Researcher: The target is a Cyanophyceae response regulator containing a CheY-like receiver domain and an HTH DNA-binding domain.

Target sequence, possibly a single domain: MESLTSTMIILSIDGQVQSMTQKAEQLLHQYLSFSHGQTSLPYLLQQWVKHQVSALWQPHGIPFLPRPLALEQEGRRLSICFQADEGTEQIYLQLEETQAARFSPESLEMLGLTKREAEVLFWSAKDESSKVIARRLGIREGTVKKHLENIRNKFGVQTRLAAVMYALEKLGLVNF

Starting minibinder: SAEEEVDKIFDVVKQAQSQPNPVAYIKEKLDEKGIKLTEKDVNQIMDFIDKAGPDEPAIKTVIRGLLEKAVKEQ

Co-folded model of the target and the binder:
């Protein structure tokens, strides 16, 4: 079990690495090809940090709310959060790795859909027509339309877009 | 057309990924284009990308759903 500081990088305000946990180094190696013994951050991360620091110094009247840097590899997702501490004049990067594949036919089956219904809805969410879905799945277009009707009835909605949005909401991917 | 509006919003969202305050950037650009999405809607798009990844067709479907909801709630 890792502590709250087990996956962290501490930088000086000018972007130089002051310290890095072992786990953070491992994640940088995995996602950004960071080599052991390197004394500077990978270039992509350096540029991202520079942008975050620059935004802190620009008085535009719009509140600064930093967004995580997200990287994906092999079904995993690395999120890097930026925080500046004025008291210590340091930058903290907190790294978190999570599962990436939250939207899938398998996750849609968990909402009470059959395997075929889940497949049809999955490709509907990717804006494919009933004809294209039918060709992709090797079934008749009329069969796809019947699956969509069954999905709408199961979710209590009137349109296929509403069915997609219902499923995304139930999977926690949108919050209506 | 409705699909042109979805494409415009997606382009703005894509540009925003490199910005220090993506939500504010998106709101400003959409206001310039006369596109009426709330800050809550913009946050929903960004949360979807964070959770599900940067899949363009899926993102456009979410944008489409948010626009449809916005029209109904007028």
């Amino acid at each position: 079990m890792e502590s709250l500081t087990s996956t962290m990088i501490i930088l000086s305000i000018d972007g130089q690495v002051q310290s890095m946990t072992q786990k953070a180094e491992q994640l940088l190696h995995q996602y950004l090809s960071f080599s052991h013994g390197q004394t500077s951050l990978p270039y992509l991360l350096q540029q991202w940090v520079k942008h975050q620091v620059s935004a802190l110094w620009q008085p535009h009247g719009i509140p600064f709310l930093p967004r995580p840097l997200a990287l994906e590899q092999e079904g995993r997702r690395l999120s890097i959060c930026f925080q500046a501490d004025e008291g210590t004049e340091q930058i903290y990067l907190q790294l978190e790795e999570t599962q990436a594949a939250r939207f899938s036919p398998e996750s849609l089956e968990m909402l009470g859909l059959t395997k075929r219904e889940a497949e049809v809805l999955f490709w509907s969410a990717k804006d494919e027509s009933s004809k294209v879905i039918a060709r992709r799945l090797g079934i008749r277009e009329g069969t796809v339309k019947k699956h969509l009707e069954n999905i709408r009835n199961k979710f209590g909605v009137q349109t296929r877009l509403a069915a997609v949005m219902y499923a995304l909401e139930k999977l926690g991917l949108v919050n209506f | 057309s409705a699909e042109e509006e979805v494409d415009k919003i997606f382009d703005v969202v894509k540009q925003a990924q490199s910005q220090p305050n993506p939500v504010a950037y998106i709101k400003e650009k959409l206001d310039e284009k006369g596109i009426k999405l709330t800050e809550k809607d913009v946050n929903q798009i960004m949360d979807f990308i964070d959770k599900a990844g940067p899949d363009e067709p899926a993102i456009k479907t979410v944008i489409r759903g948010l626009l449809e909801k916005a029209v109904k709630e007028q």

Modeller: Every structure and change in binding discussed here is predicted, not measured.

Researcher: True or false: the binder mutation Ala52Gln outperforms our starting template.

Modeller: False, they are predicted to tie. In helix 3, alanine rests against target Leu173, whereas glutamine reaches target Phe103 and hydrogen-bonds to its backbone. Binder Phe48 loses target Val174, so gains and losses may cancel.

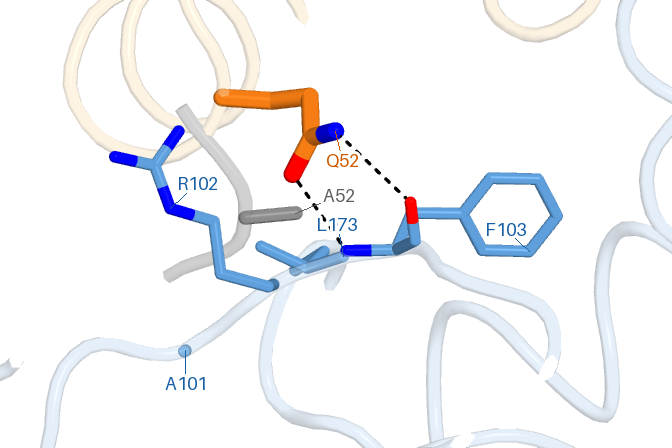
Ala52Gln near target Phe103 and Leu173, with the old side chain gray, the new orange and target residues blue. Here and below, any dashes link polar atoms that lie close in one sampled model; the text follows the consensus of the predictions, so the two can differ.

Researcher: Can I order Arg64Lys with Gly65Tyr without losing binding?

Modeller: Yes, predicted binding holds steady. In helix 4, lysine gives up arginine's salt bridge to target Asp127, while tyrosine covers target Leu161, Met165 and Phe176, which glycine hardly engages. The added packing may offset the lost bridge.

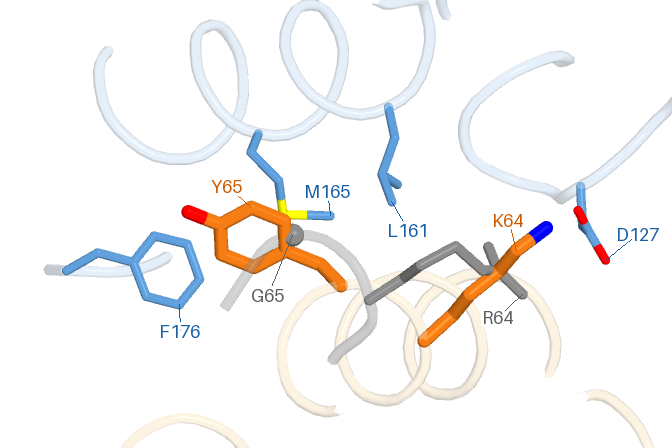
Arg64Lys and Gly65Tyr with target Asp127, Leu161, Met165 and Phe176.

Researcher: Does Met46Phe gain or lose affinity?

Modeller: Neither, as modelled. The helix 3 methionine lies against target Arg67 and phenylalanine finds no lasting partner, suggesting that contact contributes little.

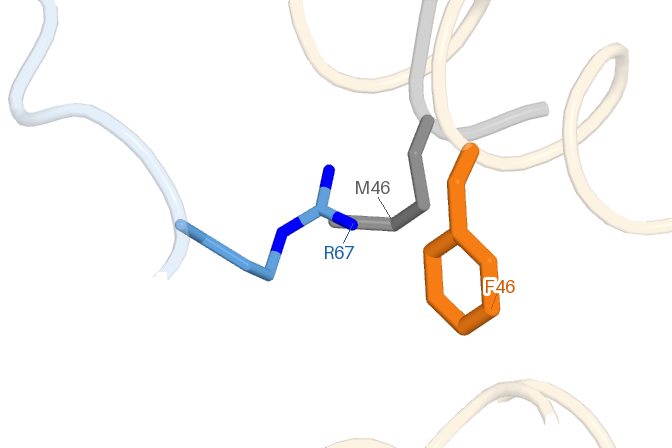
Met46Phe with target Arg67.

Researcher: How does Gly53Pro with Asp55Leu compare with the template?

Modeller: Predicted binding is far worse, with no reliable placement. Both are loop positions: glycine grazes target Glu72 and Arg77, and aspartate pairs with target Lys126. Leucine cannot form that salt bridge and proline may strain the loop; either could be responsible.

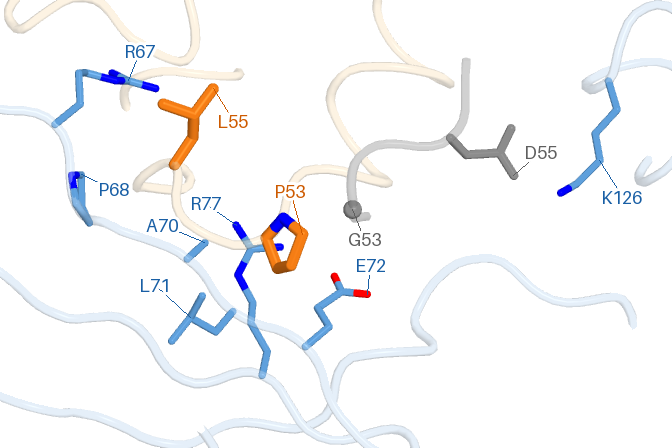
Gly53Pro and Asp55Leu overlaid on the template's pose, near target Glu72, Arg77 and Lys126.

Researcher: Your verdict on Phe48Leu: tighter, looser or the same?

Modeller: Much looser in the prediction, which yields no dependable complex. The helix 3 ring sits against target Leu168, Leu173 and Val174, and the smaller leucine may fill this hydrophobic patch poorly.

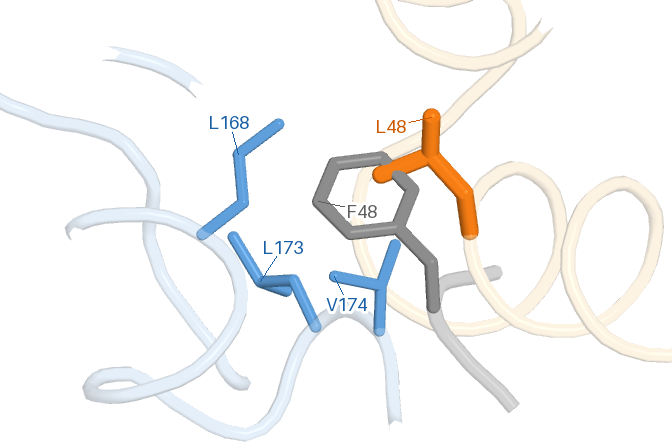
Phe48Leu with target Leu168, Leu173 and Val174.

Researcher: How would Thr61Lys change the interaction?

Modeller: It is predicted to weaken it greatly, leaving the placement uncertain. This helix 4 threonine hydrogen-bonds to the backbone of target Ala125 and touches target Val164. A long, charged side chain probably cannot fit there.

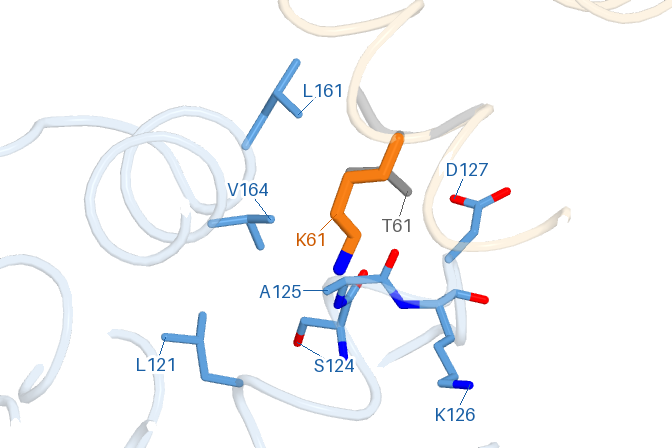
Thr61Lys overlaid on the template's pose, near target Ala125 and Val164.

Researcher: True or false: Ile49Asp with Asp55Tyr beats the template.

Modeller: False, it is predicted to fall far behind, with no convincing docking. Tyrosine removes the charge that pairs with target Lys126. Isoleucine only brushes target Arg77, but aspartate could destabilize helix 3, so the cause stays open.

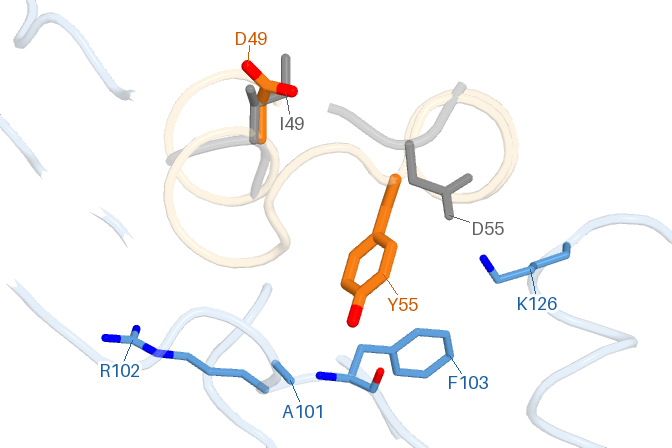
Ile49Asp and Asp55Tyr overlaid on the template's pose, near target Phe103 and Lys126.

Researcher: Can I order Pro22Gln with Asn43Gln without losing binding?

Modeller: Yes, binding is expected to improve, and this mutant becomes the template. Proline in helix 2 touches target Arg67 and asparagine in helix 3 skims it, but neither glutamine holds a contact. The binder shifts, and its Asp50 loses a salt bridge to that arginine. These contacts don't explain the gain.

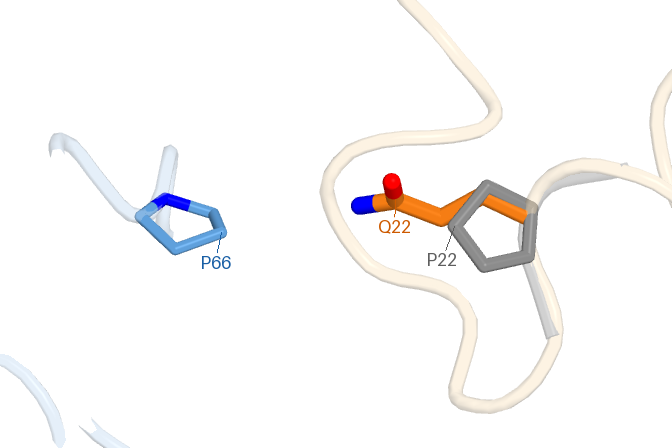
Pro22Gln near target Pro66, with the old binder overlaid on the new pose.

Researcher: Does Ala58Phe gain or lose affinity?

Modeller: It gains a great deal of predicted affinity and is carried forward. Alanine in helix 4 scarcely reaches target Ala125, while phenylalanine nestles among target Phe103, Ala125, Lys126 and Leu168, probably filling a vacant, largely hydrophobic space. Binder Glu3 also moves away from the like-charged target Asp127, though binder Val62 loses its packing against target Val174.

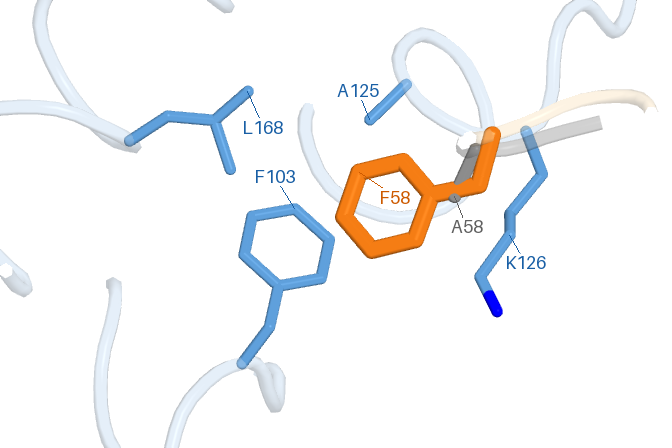
Ala58Phe with target Phe103, Ala125, Lys126 and Leu168.

Researcher: How does Phe48Tyr with Lys51His compare with this template?

Modeller: Its computed binding is far worse. Tyrosine still meets target Leu168 and Leu173 but brings a hydroxyl to a greasy patch. Histidine, also in helix 3, loses lysine's hydrogen bond to the backbone of target Gly172, and binder Phe58 leaves target Leu168. Any of these might outweigh new polar contacts with target Arg67.

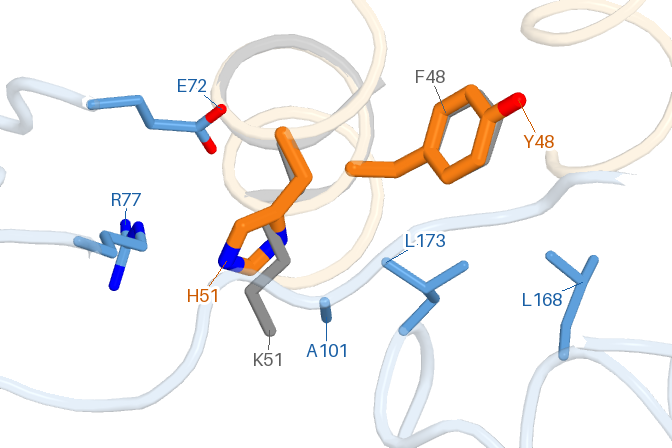
Phe48Tyr and Lys51His near target Arg77, Leu168 and Leu173, with the old binder overlaid on the new pose.

Researcher: Ala24Gly: tighter, looser or the same?

Modeller: About the same, as predicted. Neither residue at this helix 2 position steadily contacts the target.

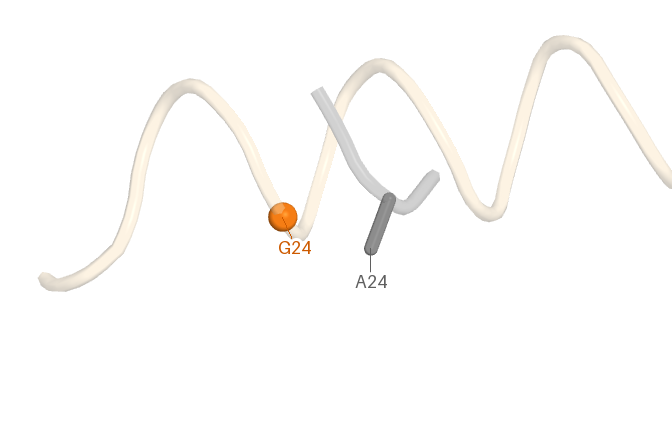
Ala24Gly, with no target residue close enough to draw.

Researcher: How would Asp55Glu change the interaction?

Modeller: Little change is expected. Both acids form the salt bridge to target Lys126, so the extra length seems tolerated.

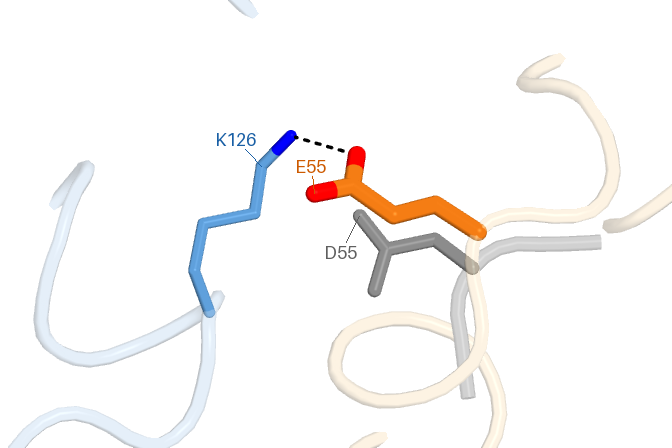
Asp55Glu with target Lys126.

Researcher: True or false: Lys29Glu with Thr61Tyr outperforms the template.

Modeller: False, predicted binding drops sharply. Position 29, in helix 2, has no stable target contact either way. Tyrosine reaches target Leu161 and Val164 but forfeits the backbone hydrogen bond to target Ala125, and binder Phe58 loses target Lys126. Together with Thr61Lys, this suggests a need for a small hydrogen-bonding residue, though Lys29Glu may contribute.

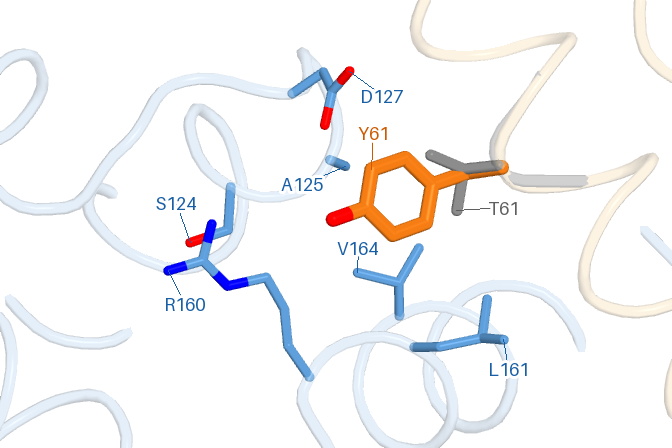
Thr61Tyr near target Ala125, Leu161 and Val164, with the old binder overlaid on the new pose.

Researcher: Can I order Ile26Thr with Phe58Leu without losing binding?

Modeller: Yes, modelled binding holds, and the template stays. Position 26, in helix 2, has no lasting target partner before or after. Leucine keeps target Phe103 and Ala125 but loses target Lys126 and Leu168. Binder Val62 regains target Val174, perhaps compensating.

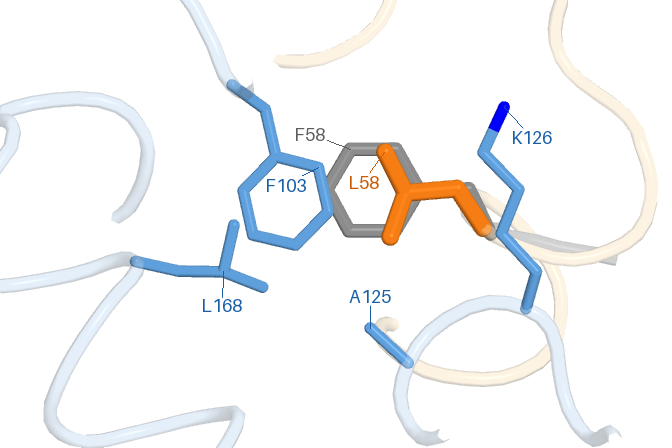
Phe58Leu with target Phe103, Ala125, Lys126 and Leu168.

Researcher: Does Gln44Glu with Val62Met gain or lose affinity?

Modeller: It gains predicted affinity and becomes the template. Glutamate in helix 3 keeps glutamine's hydrogen bond to the backbone of target Asn175. Methionine in helix 4 settles against target Leu168 and Val174, which valine only skims. The binder also shifts, restoring contacts from its Met46 and Asp50 to target Arg67. Fuller hydrophobic packing is a plausible cause, but neither mutation appears alone.

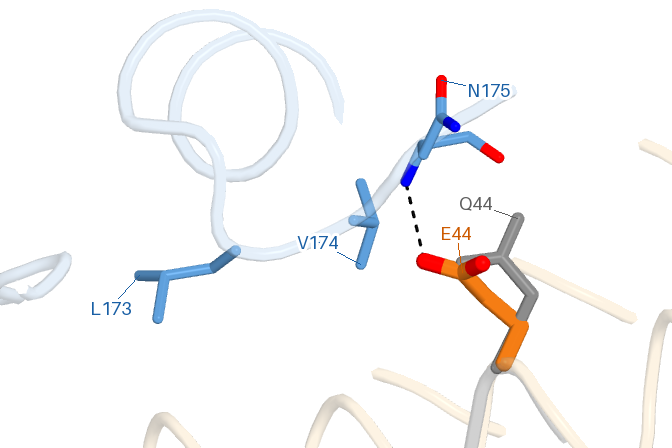
Gln44Glu near target Val174 and Asn175, with the old binder overlaid on the new pose.

Researcher: Following Pro57Ile with Arg64Asn, how does the binder compare?

Modeller: It is predicted to bind far worse, without a trustworthy pose. In the template's helix 4, proline leans on target Lys126, while arginine pairs with target Asp127 and lies along target Leu161. Short, neutral asparagine cannot make that salt bridge, but replacing proline may matter too.

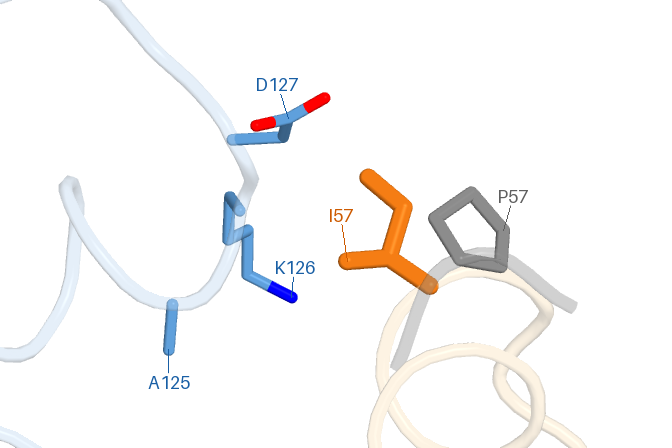
Pro57Ile with target Ala125, Lys126 and Asp127.

Researcher: Your verdict on Glu44Phe with Phe58Tyr?

Modeller: Much looser, by prediction, with no secure placement. Phenylalanine's side chain cannot hydrogen-bond to target Asn175, and tyrosine adds a hydroxyl to the ring that meets target Phe103 and Leu168. Either could be costly.

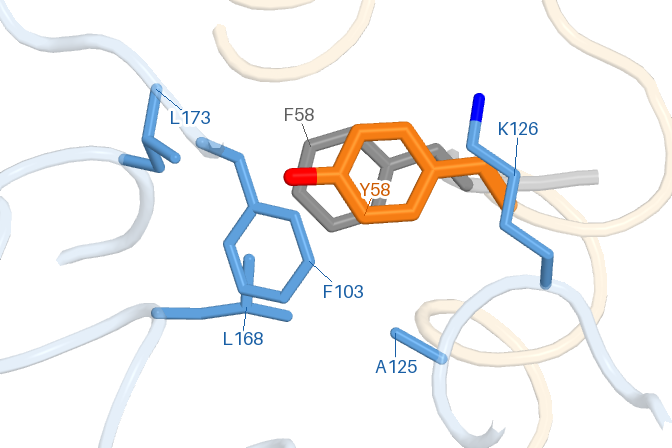
Phe58Tyr with target Phe103, Ala125, Lys126 and Leu168.

Researcher: Which design is best overall?

Modeller: The one carrying Pro22Gln, Asn43Gln, Gln44Glu, Ala58Phe and Val62Met, predicted to bind far better than the start: SAEEEVDKIFDVVKQAQSQPNQVAYIKEKLDEKGIKLTEKDVQEIMDFIDKAGPDEPFIKTMIRGLLEKAVKEQ

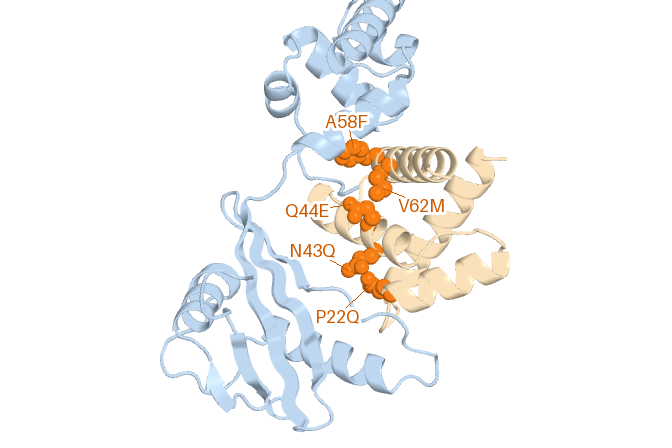
The final complex, with the target pale blue, the binder pale orange and side chains that differ from the start as orange spheres.

Researcher: What does this target want from a binder?

Modeller: The predictions favor hydrophobic side chains against target Phe103, Ala125, Leu168, Leu173 and Val174. On the binder, that means phenylalanine at 48, phenylalanine or perhaps leucine at 58, and probably methionine at 62.

Around that core, they favor hydrogen bonds to the target backbone from binder Thr61, Lys51 and glutamate or glutamine at 44. They also favor an acid at 55 facing target Lys126, and retaining binder Pro57 and Arg64, the latter facing target Asp127.

They argue against leucine at 48 and long or bulky residues at 61. Less certainly, since the evidence comes from paired mutations, they disfavor tyrosine at 48 or 58 and removing the charge at 55.